Fitting two helices to a flavodoxin family protein

A surface that mixes grease with charge asks a binder to cover the nonpolar patches without stranding polar groups out of reach of water. This site, on a flavodoxin family protein from Muribaculaceae, posed that problem with prolines, a methionine and a tryptophan lying among arginines and exposed backbone.

The target sequence: MITIIYTHPDPSSFNHAILSAITDMLTGRGDDYQVIDLYADGFSPIMTRDTLADDRSGHTDDPLVKRYIKMLQRTDRAIYIFPIWWGMMPAMLKGFIDRTFIKGFVYDTTDNGDIMPLLSVERTLIVTTSEGLSVDFAPFVSGYFAPMILQPAGFNGCRWINCDETDTGSPDMRRDFIGRVLQQI

The starting design, a 90-residue minibinder: MPREKYTSDMLRNSVRESLASLEDQFEDFQDNGLNYRDVRLLLVQVDAFIDWLEYQMQYADSEMYDHLKSIKEELEALREAVEEALERLS

Here is the predicted structure of the unmutated complex.
Amino acid sequence: MITIIYTHPDPSSFNHAILSAITDMLTGRGDDYQVIDLYADGFSPIMTRDTLADDRSGHTDDPLVKRYIKMLQRTDRAIYIFPIWWGMMPAMLKGFIDRTFIKGFVYDTTDNGDIMPLLSVERTLIVTTSEGLSVDFAPFVSGYFAPMILQPAGFNGCRWINCDETDTGSPDMRRDFIGRVLQQI
Amino acid sequence: MPREKYTSDMLRNSVRESLASLEDQFEDFQDNGLNYRDVRLLLVQVDAFIDWLEYQMQYADSEMYDHLKSIKEELEALREAVEEALERLS
């Protein structure tokens, strides 16, 4: 199953245009896919005392979190779509990680305390947009997000593509970026 | 999830996976036609990963240091090939 984890509040945004282009191509190819739309689902990114206690016991009562975990467990290809805000992911995506990466469902530990992935995602595409330049964000995406957050859970084959300077870019630059993204799908 | 501590095996596996992904991306670009923006972004990522490896090597024990050094050497070879490709596209 192809799973798209989409993080943006505005359906008129460039991030939404990227999502639509990907889903249109997948539909046109007859590929099965599913979308986790965090903002449209009204997902809460907040880890409370109660949700933390549930996480530590390997449990969740939140039906939305249960649904997301089941979707991730079926995933063999993942596509993350989000804007870079303040050098990293939006709080909503971080909250998705905080609340869905539950021990026993997404990762486990070995007897000596090593992290063991429970997901088997073969390819992971990280699609981002930024007002700044990719050189400023590579330390976050390539140095930490992929190798230290995603890969330990079993999001393998991580690749990153970013659209720089989205605040001053032309419509042609945006179309070219979408074309490059689709070549990676 | 509150993150449990990172282990040496996890770090070794993660750096190997990251190198393989960058190598696979470059091979795919060569097979499907080089694009300036794709090759430039790949070089940026290779450079960021080299810098990160050098940082990690400062705090590594001798076994981890040798592993990271080996990965860094392969990554430097990739960097040379990527940089050459970028120059041809410039």

All structures and binding effects here were computational predictions, with no experimental measurements behind them. Each mutant was built on the current lead, initially the starting design, and compared with it.

The first mutant, V44W, changed a valine in the binder's second helix that rested against target V135. It was predicted to underperform the lead. The model could not place this binder with confidence, possibly because tryptophan was too large for a spot that valine had fitted.

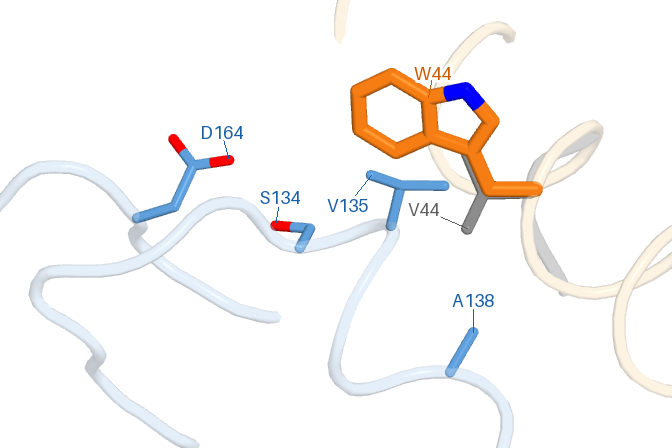
V44W near target V135 and A138, with the old side chain gray, the new one orange and target residues blue. The close-ups each come from a single predicted structure, whose polar contacts are dashed; the text counts only contacts that most of the models share.

S14M and D24H came together in the first helix. Binder S14 had hydrogen-bonded to target Q151 and the backbone of P147, while D24 only grazed target R159. The pair was expected to make the binder stick less tightly. No reliable binding arrangement emerged. Losing the serine hydroxyl was a plausible cause, though neither swap was tested alone.

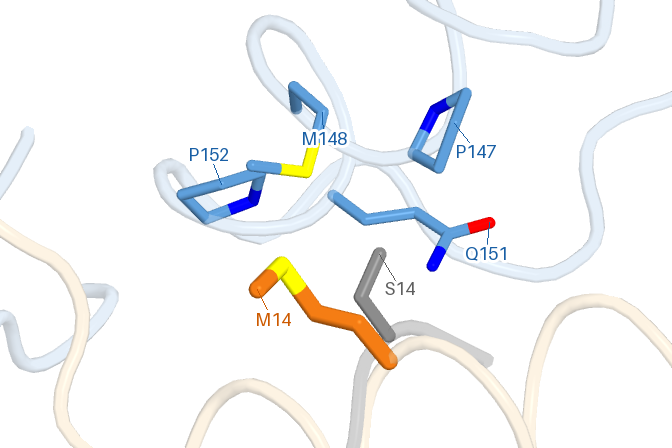
S14M beside target P147 and Q151.

Next were D9E and Q45L. Binder D9 sat near the like-charged target D114, and Q45 hydrogen-bonded to target S142 and touched W160. The model expected binding to fall. The complex became uncertain. Glutamate preserved the potential repulsion and leucine removed a polar group, but their effects could not be separated.

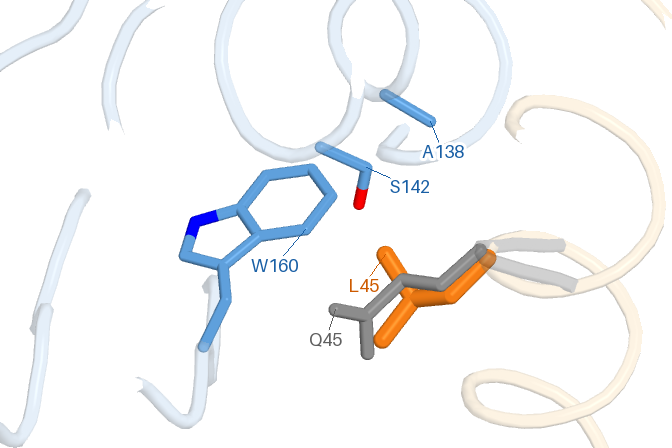
Q45L beside target S142 and W160.

Q25S shortened a first-helix glutamine that lay against target R159. Predicted affinity went down. The binder's position was left unresolved; serine may have been too short to reach the arginine.

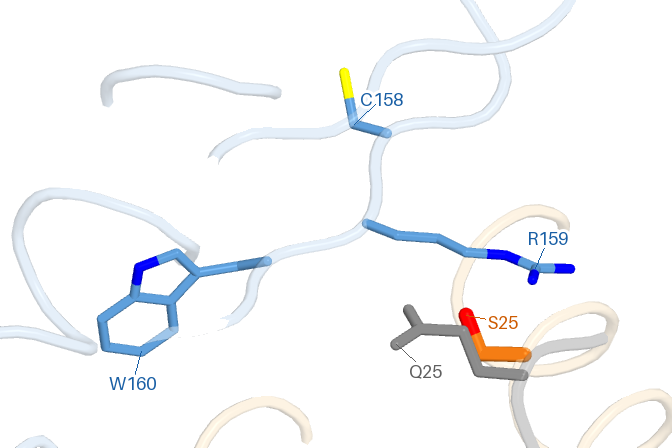
Q25S near target R159 and W160.

T7G removed the side chain of a loop threonine, just before the first helix, that touched and hydrogen-bonded to target D114. The mutant far outperformed the lead in the prediction and replaced it. The backbones of binder G7 and D9 now hydrogen-bonded to D114, while M1 and R3 reached target R56 and I115. Glycine's flexibility probably let the chain turn its backbone toward the aspartate.

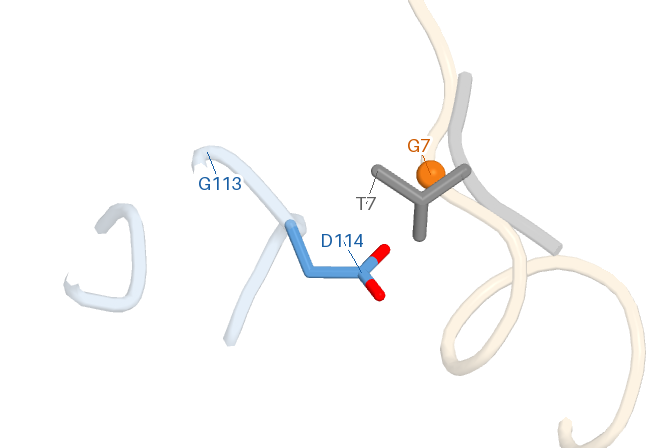
T7G beside target G113 and D114.

S21Y and F29T both altered the first helix. Binder S21 had hydrogen-bonded to the backbone of target C158, and F29 brushed Q184. Together they were predicted to loosen the grip greatly. No dependable complex was found. Tyrosine may have crowded the target strand, or losing phenylalanine may have unsettled the binder's fold.

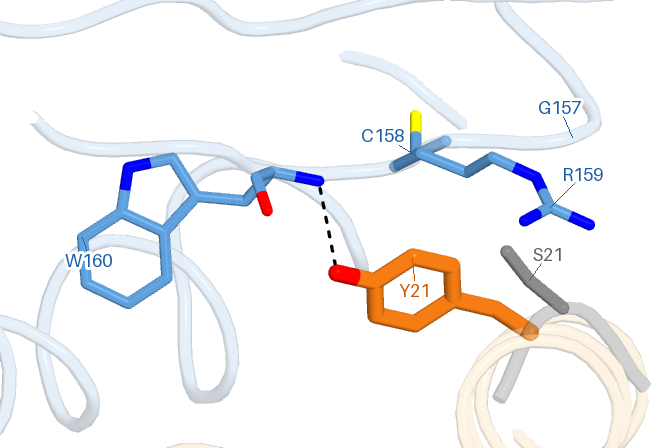
S21Y near target G157, C158 and R159.

E17Y replaced a first-helix glutamate that touched target Q151 and N156 and hydrogen-bonded to the backbone of G157. The model expected binding to fall sharply. It found no convincing placement, suggesting that a rigid ring fitted poorly against this polar loop.

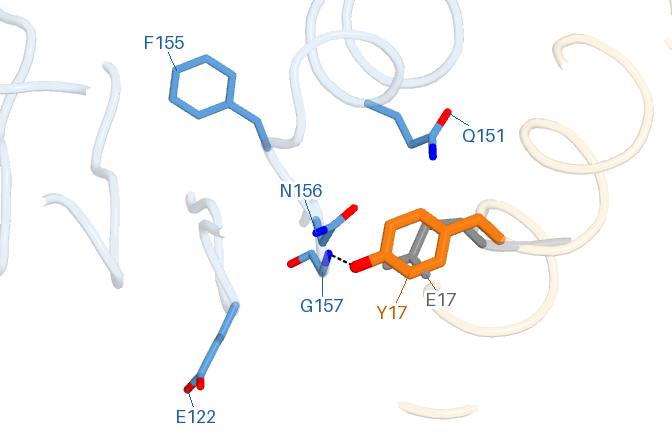
E17Y near target Q151, N156 and G157.

N35T changed a binder loop residue that made only glancing contact with target R180. Computed affinity dropped. Threonine had no lasting target contact, but so little was lost that the contacts did not explain the result.

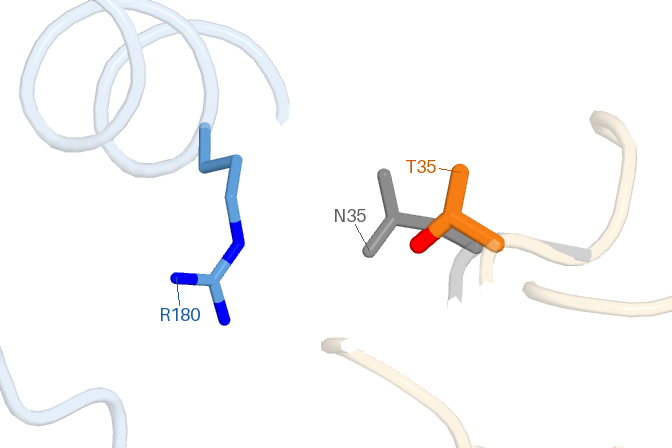
N35T near target R180.

M10V shortened a first-helix methionine that lay against target I115 and P152 and hydrogen-bonded through its backbone to D114. It was predicted to trail the lead. Valine kept the nonpolar contacts, but the backbone bond disappeared, as did a bond from binder S14 to target Q151. The shorter, branched side chain may have shifted the helix.

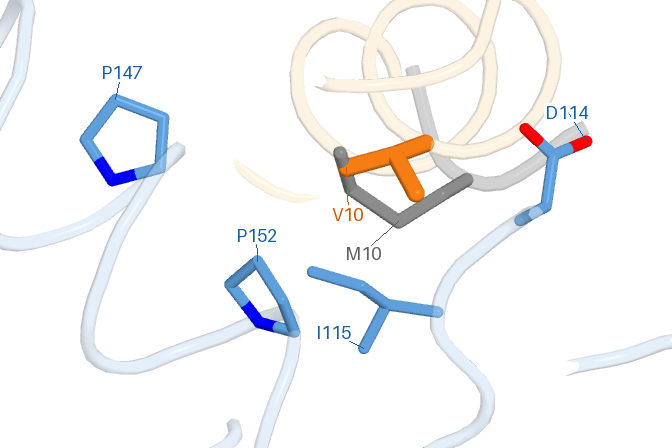
M10V among target D114, I115 and P152.

E17Q and N35E revisited the binder glutamate beside target Q151, N156 and G157, and the asparagine near R180. The binder was expected to stick about as before, so the lead stayed. Q17 lost the bond to G157 and only skimmed its neighbors, and E35 found no steady partner. Gains elsewhere, including a salt bridge from binder R37 to target D176, may have compensated.

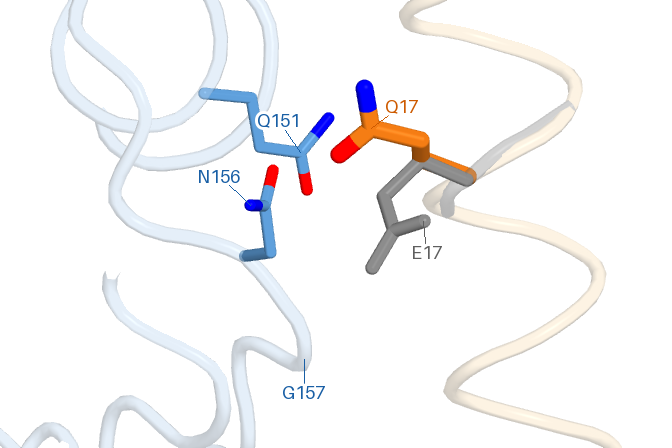
E17Q near target Q151, N156 and G157.

D28Q and L41I changed one residue in each helix. Binder D28 formed a salt bridge with target R159, and L41 nestled against W160 and I161. The model expected a steep fall in binding. It could not settle on a complex. Neutralizing the aspartate and reshaping the leucine were both plausible causes.

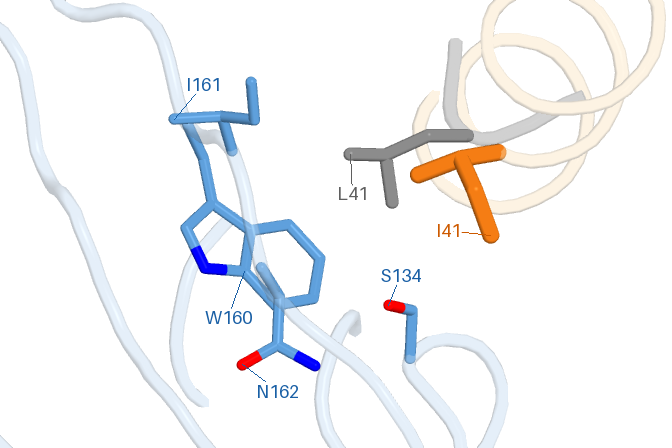
L41I beside target W160 and I161.

E17K arrived with S18Y, replacing the binder glutamate along target Q151, N156 and G157 and a neighboring serine hydrogen-bonded to Q151. Predicted affinity went up, and both swaps were carried forward. K17 hydrogen-bonded to target N156. Y18 lay against S142 and A146 and hydrogen-bonded to S142, which lost its bond to binder Q45. A ring covering more surface while satisfying a hydroxyl was an appealing explanation, but neither swap could claim the gain alone.

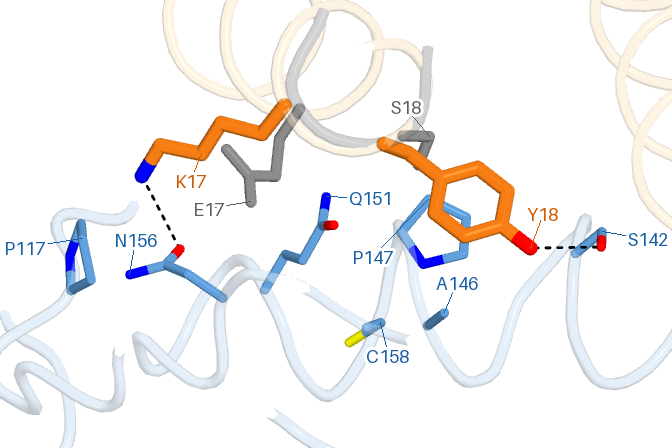
S18Y and E17K near target S142, A146, Q151 and N156.

W52M replaced a second-helix tryptophan that touched target G143 and M148 and hydrogen-bonded to the G143 backbone. It outperformed the lead in the model and took over. Methionine gave up the hydrogen bond and settled against G143 and P147. Its flexible chain may have followed this surface better than a broad ring.

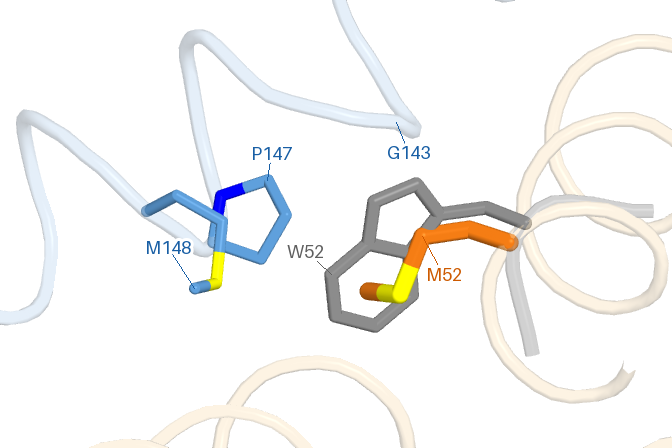
W52M beside target G143, P147 and M148.

K5P and L41V changed a binder loop lysine that grazed target G113 and the leucine against W160 and I161. The binder was predicted to stick less tightly. P5 reached target M148, and V41 touched S134 and W160 but not I161. Binder G7 also lost its bond to D114. A stiffer loop or a shorter side chain at 41 could have been responsible.

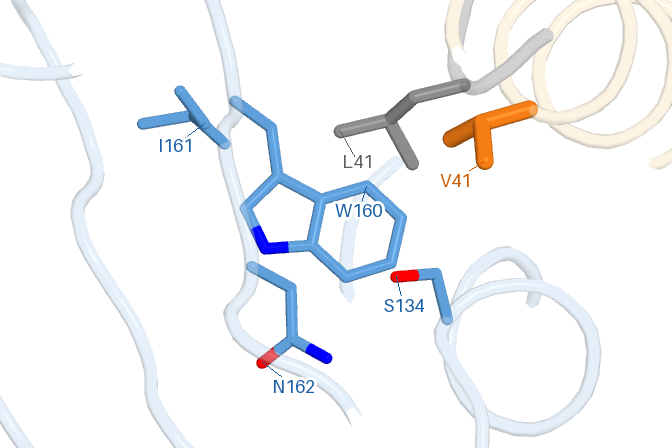
L41V near target S134, W160 and I161.

S21N enlarged the binder serine that touched target G157 and bonded to the C158 backbone. The model expected binding to weaken. Asparagine bonded to Q151 instead, and binder Y18 lost contact with C158. Serine's small hydroxyl seemed better suited to this close approach.

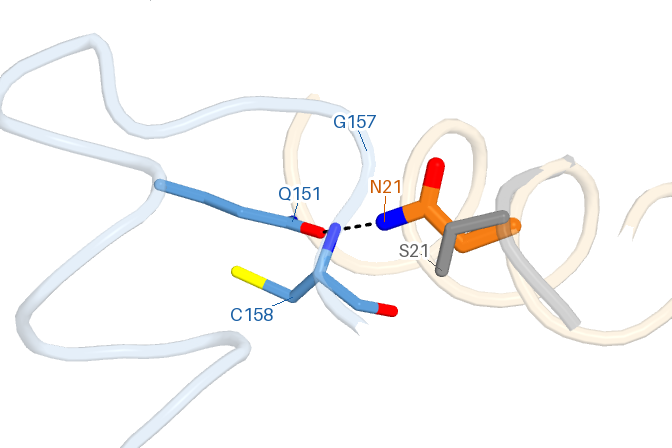
S21N near target Q151, G157 and C158.

Q45E put a charge on the binder glutamine resting against target W160. Predicted affinity went far down. E45 kept that contact and bonded to S142, but backbone hydrogen bonds from binder M1, G7 and S14 to the target vanished. Partly burying a charge may have been costly, though the local contacts did not explain those distant losses.

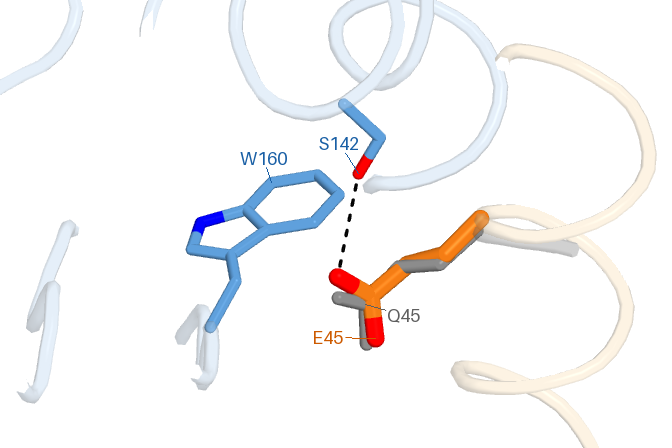
Q45E beside target S142 and W160.

D24E lengthened a binder aspartate at the fringe of target R159. It matched the lead in the prediction and was not kept. Glutamate still only brushed the arginine, so the extra reach apparently added little.

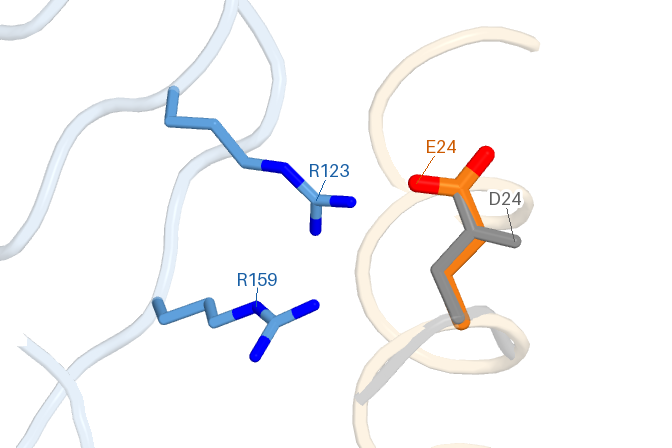
D24E near target R123 and R159.

S21N returned with R40A, changing the binder serine bonded to target C158 and a second-helix arginine with no persistent target contact. The pair was expected to stick far less tightly. N21 touched G157 without the C158 bond, and binder G7 and S8 lost their bonds to D114. The drop exceeded that of S21N alone, hinting that R40 mattered indirectly, perhaps by supporting the fold.

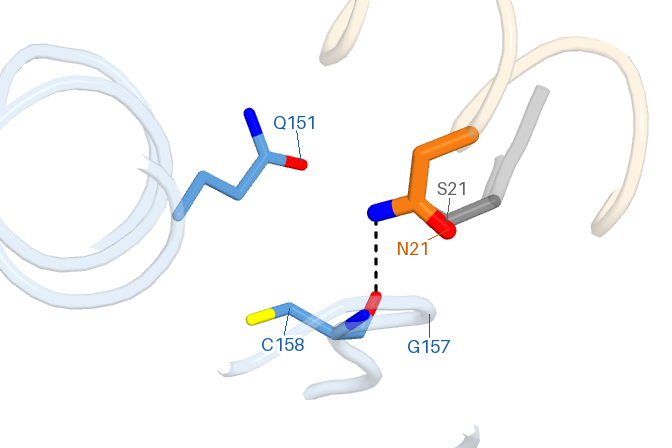
S21N beside target Q151, G157 and C158.

The best design overall carried T7G, E17K, S18Y and W52M. It was predicted to bind far better than the start, with a confidently modelled interface.

Its sequence: MPREKYGSDMLRNSVRKYLASLEDQFEDFQDNGLNYRDVRLLLVQVDAFIDMLEYQMQYADSEMYDHLKSIKEELEALREAVEEALERLS

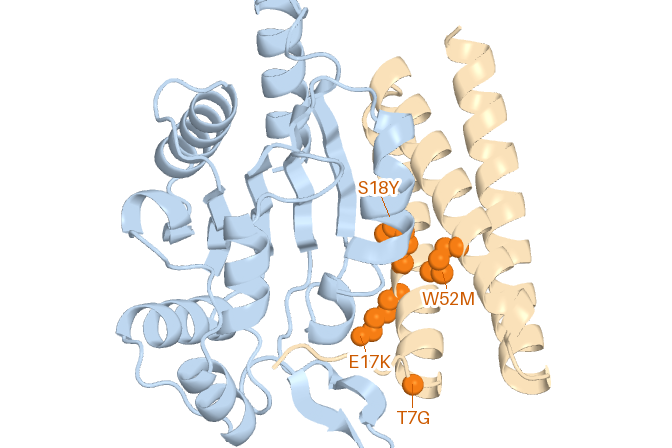
The final complex, with the target pale blue, the binder pale orange and side chains that differ from the start as orange spheres.

For this target, the predictions favored a flexible glycine at binder position 7, with nearby backbone facing target D114, and methionine at 10 against I115, M148 and P152. Along the first helix, they favored small hydroxyls at 14 and 21 for the backbone of P147 and C158, and tyrosine at 18 beside S142 and A146, although that tyrosine and the serine at 14 were never tested in isolation. Binder Q25 and D28 met target R159, and D38 paired with R180.

On the second helix, the favored residues were leucine at 41 and neutral glutamine at 45 against target W160, compact valine at 44 against V135, and methionine at 52 over G143 and P147. The predictions argued against large rings at 17 and 44, anything bigger than serine at 21, shorter side chains at 10 and 25, and negative charge at 45. They also favored leaving N35 and R40 alone, despite how little either touched the target.